Q: The target is the molybdopterin synthase sulfur carrier subunit from Chloroflexota: MHVEVRVFATLRRHLPDLGIGEAHVLEVGAGTTLAAIRDGLGLPPEEVKVVIRNHSQADWDDMVEEGDRIAFVPAVAGG

The starting antibody Fv is: VH: EVQLVESGGGLVQPGGSLRLSCAASGFTLSGYRMHWVRQATGKGLEWVSGILGEGITIYPDSVKGRFTISRENAKNSLYLQMNSLRAGDTAVYYCARAERDEDGTTFLLRVWGQGTTVTVSS VL: DIQMTQSPSTLSASVGDRVTITCRASQSIEDDLAWYQQKPGKAPKLLIYKASTLESGVPSRFSGSGSGTEFTLTISSLQPDDFATYYCKQDNIPYTFGQGTKVEIK

Backbone model:
């Protein structure tokens, strides 16, 4: 199945081969969780504050579906 | 003595299928991003598939839907399943291991196999 | 996709010559550029990455420069082992290569 993945600028240092651009279309297997994508790409869990799935915050244990739009958002210091 | 050895190339008719293998030795394949790159005779290099992590793959539009990269950790081997082959897919196919540089600022294709030849002809 | 254009396509040179090959990207790639050498019947070999960093084991007569959209590979004094085809590659997926520059003996 295919998912679109975005990694915001502060997290891109972990993925230098997914350079400046919009979303990347990745192919993943059935039953793949959001955490599995984070871990498989090599994003440190402690640096990823929130995962957004289709414009809403999602749980790391949620499984992806065909056409999902996924964004990994870095930890941001609150005011 | 890190080594990659491709196999499975051959002559196939248009519309046919072929599965390439890449056997890794001297390292554990599952710990690395792996890619397939092809080169038509007398032509340049073209990236055709990548596996970026466990179960995470990516393809250029030219082969998307026709080619599938996979790996079998028990055999320390990478595969490229090629379906709906066309004359334009005729090339030498290389597998390559991507590595972070020492500063972690890029991924580099440092280790390449010797290539296996695919000919798509009627 | 980011297009990479190399020039010249073919270059004739003698041993001892200074050789310069150029590579242009269709948009800025910062310094995310690598150079590869390929001899007939062999796989490509990484020479330079991050535009200017020499890969371990590559002779110091090879050097790279540039950033953004314009890049050069220089061989300061061409040796017999350097007659080969050279490719630039931009290092953001989808990876794209230049068309190659064949360096031939004059």
């Amino acid at each position: 199945m295919h998912v679109e993945v975005r990694v915001f600028a502060t997290l891109r240092r972990h993925l230098p081969d997914l350079g400046i651009g919009e979303a990347h279309v990745l192919e993943v297997g059935a039953g793949t969780t959001l955490a599995a994508i984070r871990d498989g790409l090599g994003l440190p869990p402690e640096e990823v504050k929130v995962v957004i799935r289709n414009h809403s915050q999602a749980d790391w244990d949620d499984m992806v579906e065909e056409g999902d739009r996924i964004a990994f958002v870095p930890a941001v210091a609150g005011g | 003595e890190v080594q990659l050895v491709e196999s499975g190339g051959g002559l196939v008719q248009p519309g046919g299928s072929l599965r390439l293998s890449c056997a890794a030795s001297g390292f554990t394949l599952s710990g690395y991003r792996m890619h397939w790159v092809r080169q038509a005779t007398g032509k340049g290099l073209e990236w055709v598939s990548g596996i970026l992590g466990e179960g995470i793959t990516i393809y250029p539009d030219s082969v998307k839907g026709r080619f599938t990269i996979s790996r079998e950790n028990a055999k320390n081997s990478l595969y490229l399943q090629m379906n709906s082959l066309r004359a334009g897919d005729t090339a030498v196919y290389y597998c390559a291991r991507a590595e972070r540089d020492e500063d972690g600022t890029t991924f580099l294709l440092r280790v390449w196999g010797q290539g296996t030849t695919v000919t798509v002809s009627s | 996709d980011i297009q990479m254009t190399q020039s010249p396509s073919t270059l004739s040179a003698s041993v001892g010559d200074r050789v310069t090959i150029t590579c242009r990207a269709s948009q800025s790639i910062e310094d995310d550029l690598a150079w590869y050498q390929q001899k007939p019947g062999k796989a490509p070999k990484l020479l330079i990455y991050k535009a200017s960093t020499l890969e371990s084991g590559v002779p110091s007569r090879f050097s790279g420069s540039g950033s953004g959209t314009e890049f050069t590979l220089t061989i300061s004094s061409l040796q017999p082992d350097d007659f080969a085809t050279y490719y630039c590659k931009q290092d953001n997926i989808p990876y794209t290569f230049g068309q190659g520059t064949k360096v031939e003996i004059k």

A: All structures and binding changes here are computed predictions, not measurements.

Q: Numbering each chain sequentially and leaving target residues unprefixed, the first round is H:T106→M, at a CDR-H3 threonine that grazes P16. Is it an improvement or a regression over the start, our reference?

A: A large predicted regression. The model cannot place the variant reliably, and so faint an original contact does not explain why.

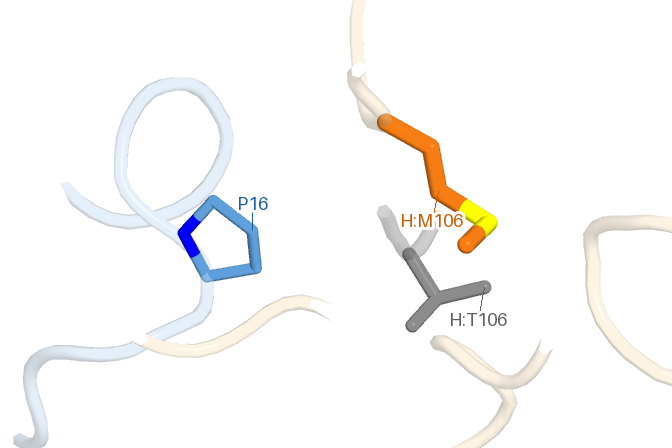
H:T106→M beside target P16, with the old side chain gray, the new one orange and target residues blue. Here and below, any dashes link polar atoms that lie close in one sampled model; only those that persist from model to model count as bonds in the text.

Q: Its neighbour also grazes P16. How does H:T105→L affect the bound state?

A: It is predicted to be destabilised. Leucine still only brushes P16. In CDR-H2, H:G53 and H:E54 gain contacts while H:L52 loses L41, so the cost may be indirect.

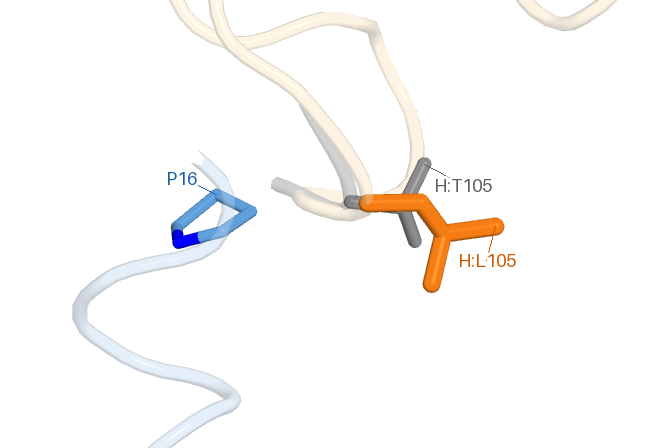
H:T105→L beside target P16.

Q: What is H:G55→N + L:I93→L likely to do to binding? The CDR-H2 glycine skims E27, V28 and G29. The CDR-L3 isoleucine rests against D17 and L18, with a backbone hydrogen bond to D17.

A: Likely enhance it, making this the new reference. Both positions keep the same contacts, which leaves the gain unexplained and neither mutation individually credited.

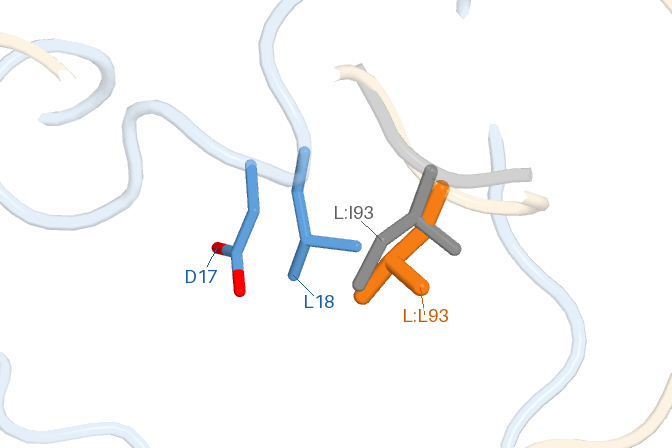
L:I93→L with target D17 and L18.

Q: H:T57 hydrogen-bonds to the E27 backbone through both its main chain and side chain. Does H:T57→F improve on the reference or regress?

A: It is a predicted improvement and is carried forward. The bond between backbones survives, and the ring lies against E27. That broader contact probably outweighs the lost hydroxyl bond.

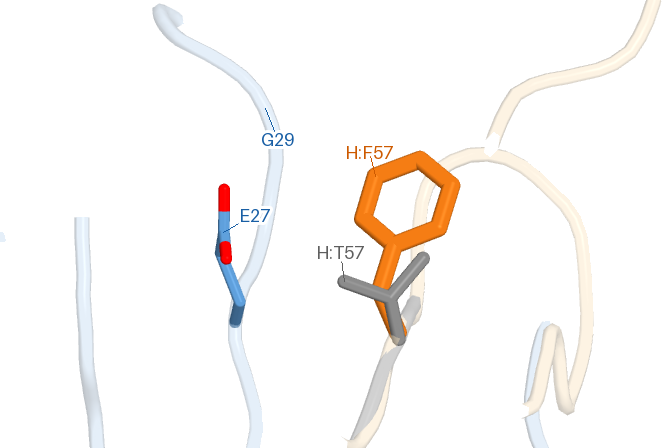
H:T57→F with target E27 and G29.

Q: H:R33 in CDR-H1 forms a salt bridge with D17, while L:L93 contacts D17 and L18. How would you characterise the bound state after H:R33→E + L:L93→K?

A: Strongly destabilised in the model, with no dependable pose. Glutamate may repel D17, and lysine may suit the nonpolar L18 poorly, but their effects cannot be separated.

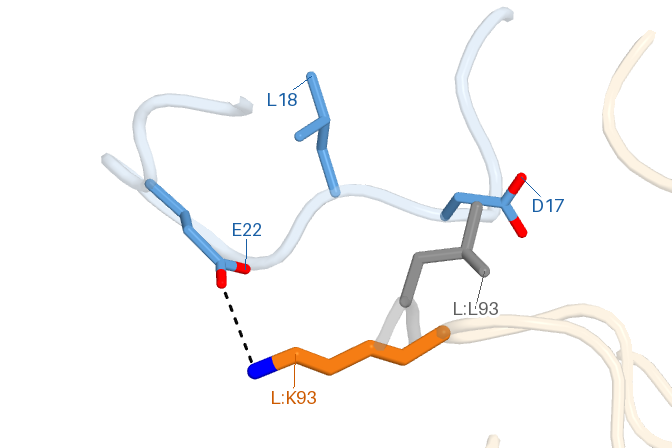
L:L93→K with target D17, L18 and E22.

Q: L:Y95 only just reaches D17. What should L:Y95→R do to binding?

A: Likely diminish it. The arginine makes a salt bridge with D17, but H:R33 loses its close packing there. The two arginines may compete for one carboxylate.

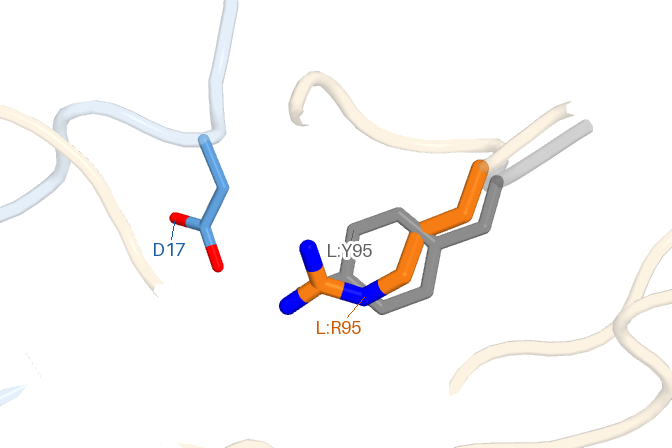
L:Y95→R with target D17.

Q: H:R33→N + H:F57→E replaces the arginine paired with D17 and the ring against E27. Improvement or regression?

A: A large predicted regression, without a trustworthy pose. Asparagine cannot form the salt bridge, and glutamate would bring negative charge beside E27. Either could be responsible.

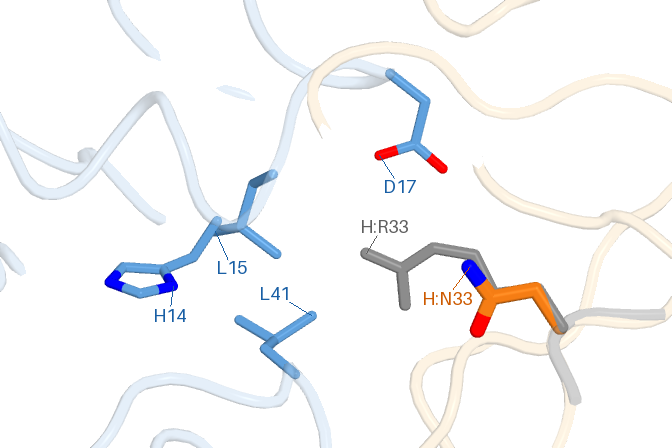
H:R33→N laid onto the earlier design's pose, with target H14, L15, D17 and L41.

Q: H:F107 sits against P16 and D17, and L:N92 against I20. What happens to the bound state with H:F107→I + L:N92→H?

A: It is predicted to be stabilised, and both mutations join the reference. Isoleucine keeps the P16 and D17 contacts. Histidine trades I20 for light touches on P16, D17 and G19, and H:R100 stops packing against target H14. Isoleucine may fit this loop better, but the contacts show no obvious source for the gain, and either mutation could supply it.

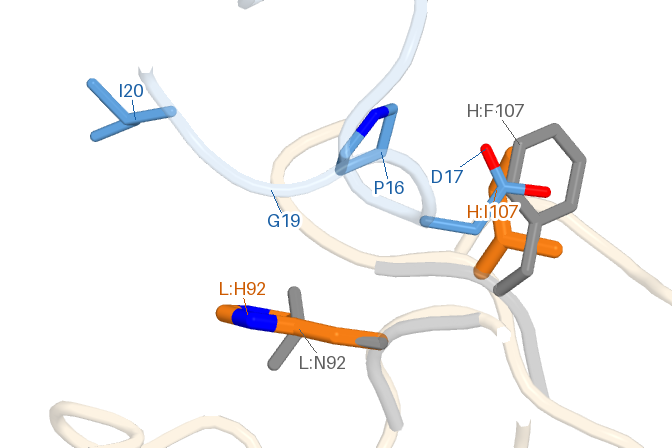
H:F107→I + L:N92→H with target P16, D17, G19 and I20.

Q: With that isoleucine against P16 and D17, what is H:I107→K likely to do to binding?

A: Likely diminish it sharply. Lysine leaves P16 and scarcely reaches D17. H:R33 loses its D17 packing and H:R100 its hydrogen bond to target H14, despite new contacts from H:Y59, H:T105 and L:Y95. Nonpolar cover for the proline seems more useful here than a charge opposite to the aspartate's.

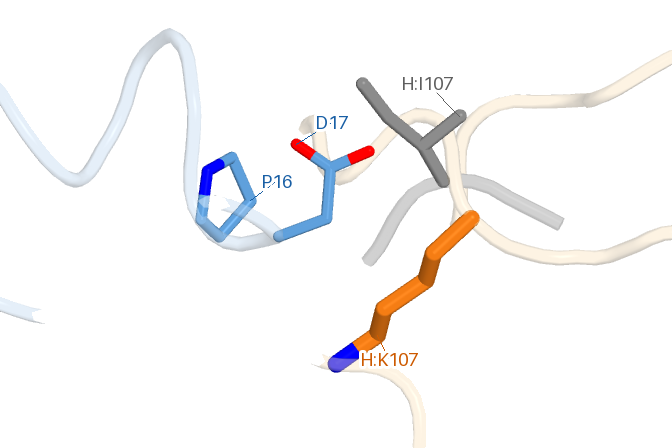
H:I107→K with target P16 and D17.

Q: H:I58 leans on target L26, while L:D91 brushes P16 and D17. Is H:I58→L + L:D91→T an improvement or a regression?

A: A predicted regression. Threonine keeps the light contacts, but leucine only skims V25 and L26. H:L52 also loses L41, although H:F57, H:R100 and L:H92 gain contacts. Isoleucine's branching may fit the strand better, though the light-chain mutation could also contribute.

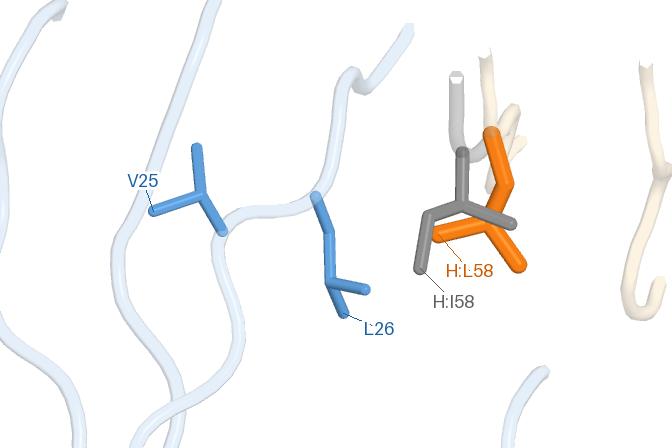
H:I58→L with target V25 and L26.

Q: H:L52 meets target L41, and H:I107 covers P16 and D17. How does the bound state respond to H:L52→N + H:I107→F?

A: It is greatly destabilised in the prediction, with no clear pose. Polar asparagine probably suits L41 poorly. Earlier references accommodate H:F107, but its return may add to the loss.

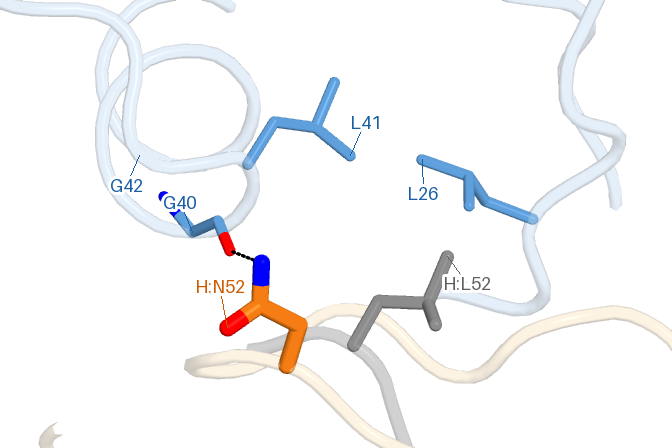
H:L52→N with target L26, G40, L41 and G42.

Q: L:L93 lies against D17 and L18, and L:Y95 grazes D17. What is the likely effect of L:L93→R + L:Y95→I on binding?

A: Likely a steep decline, and the model finds no convincing placement. Putting charge beside L18 or removing the tyrosine ring could each be costly.

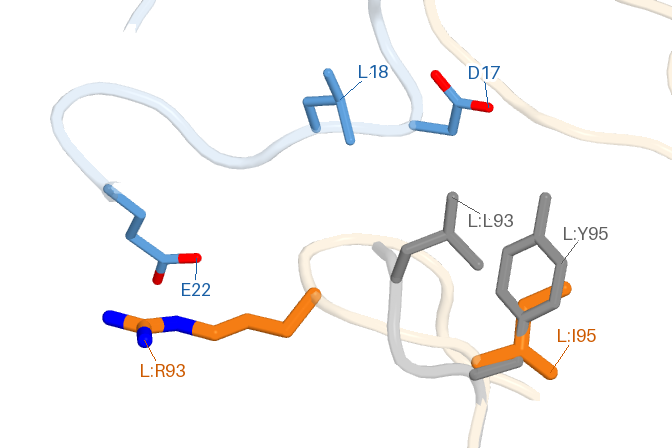
L:L93→R + L:Y95→I laid onto the earlier design's pose, with target D17, L18 and E22.

Q: H:R33 bonds to both D17 and the L41 backbone, while H:I56 nestles among L26, I37, G40 and L41. Does H:R33→V + H:I56→L improve or regress?

A: It is predicted to regress badly, with no reliable pose. Valine can make neither of arginine's bonds, which may be explanation enough. The leucine's own effect remains unknown.

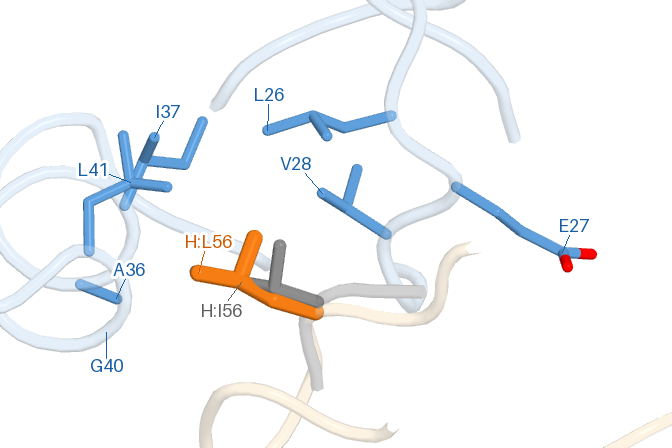
H:I56→L with target L26, I37, G40, L41 and their neighbours.

Q: H:F57→T + H:I107→F restores two starting residues, replacing the ring on E27 and the isoleucine on P16 and D17. What is the impact on the bound state?

A: The model has it strongly destabilised. Threonine hydrogen-bonds to E27 without the ring's packing, and phenylalanine still contacts P16 and D17. H:R100 regains its packing against target H14, but hydrogen bonds from H:R33 to L41 and from H:N55 to G29 disappear. The reference pair may help seat the surrounding loops.

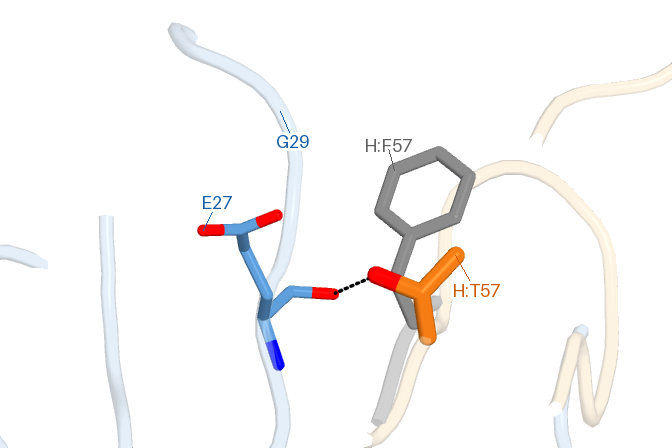
H:F57→T with target E27 and G29.

Q: L:H92 lightly touches P16, D17 and G19, next to L:L93 on D17 and L18. What is L:H92→Q + L:L93→Y likely to do to binding?

A: Likely diminish it greatly. Tyrosine may be too bulky here, but the pose is uncertain and glutamine could share the blame.

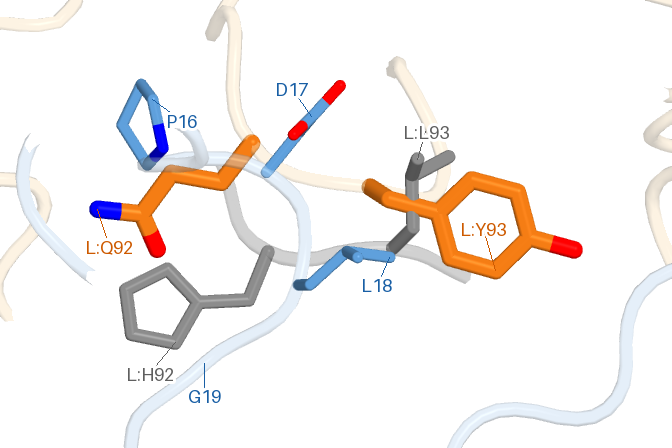
L:H92→Q + L:L93→Y with target P16, D17, L18 and G19.

Q: Which design is best overall?

A: The round-eight reference, carrying H:G55→N + H:T57→F + H:F107→I + L:N92→H + L:I93→L. It has a confidently modelled interface and is predicted to bind far better than the start: VH: EVQLVESGGGLVQPGGSLRLSCAASGFTLSGYRMHWVRQATGKGLEWVSGILGENIFIYPDSVKGRFTISRENAKNSLYLQMNSLRAGDTAVYYCARAERDEDGTTILLRVWGQGTTVTVSS VL: DIQMTQSPSTLSASVGDRVTITCRASQSIEDDLAWYQQKPGKAPKLLIYKASTLESGVPSRFSGSGSGTEFTLTISSLQPDDFATYYCKQDHLPYTFGQGTKVEIK

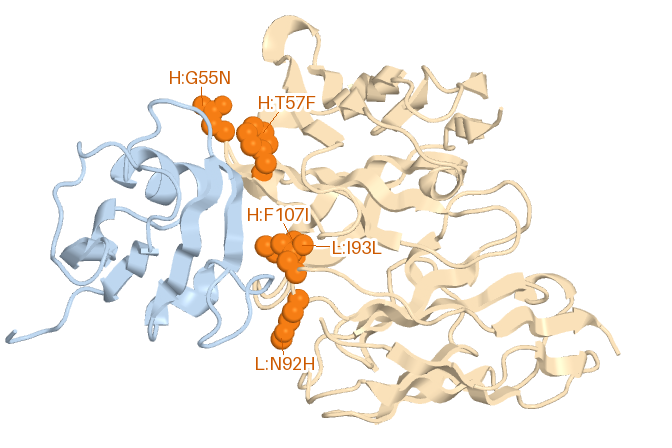
The final complex, with the target pale blue, the binder pale orange and side chains that differ from the start as orange spheres.

Q: What does this target want from a binder?

A: At the P16–L18 loop, the predictions favor arginine at H:33 to pair with D17, flanked by aliphatic side chains at H:107 and L:93. For the strand and helix around L26 and L41, they favor nonpolar H:L52, H:I56 and H:I58, with an aromatic ring at H:57 against E27 and backbone hydrogen bonds from H:55 and H:57. The evidence is most direct at H:57 and H:107, since the other positions change only in pairs.

They also favor keeping the threonines at H:105 and H:106 over longer nonpolar residues, and avoiding extra positive charge around D17, even where it makes a new salt bridge.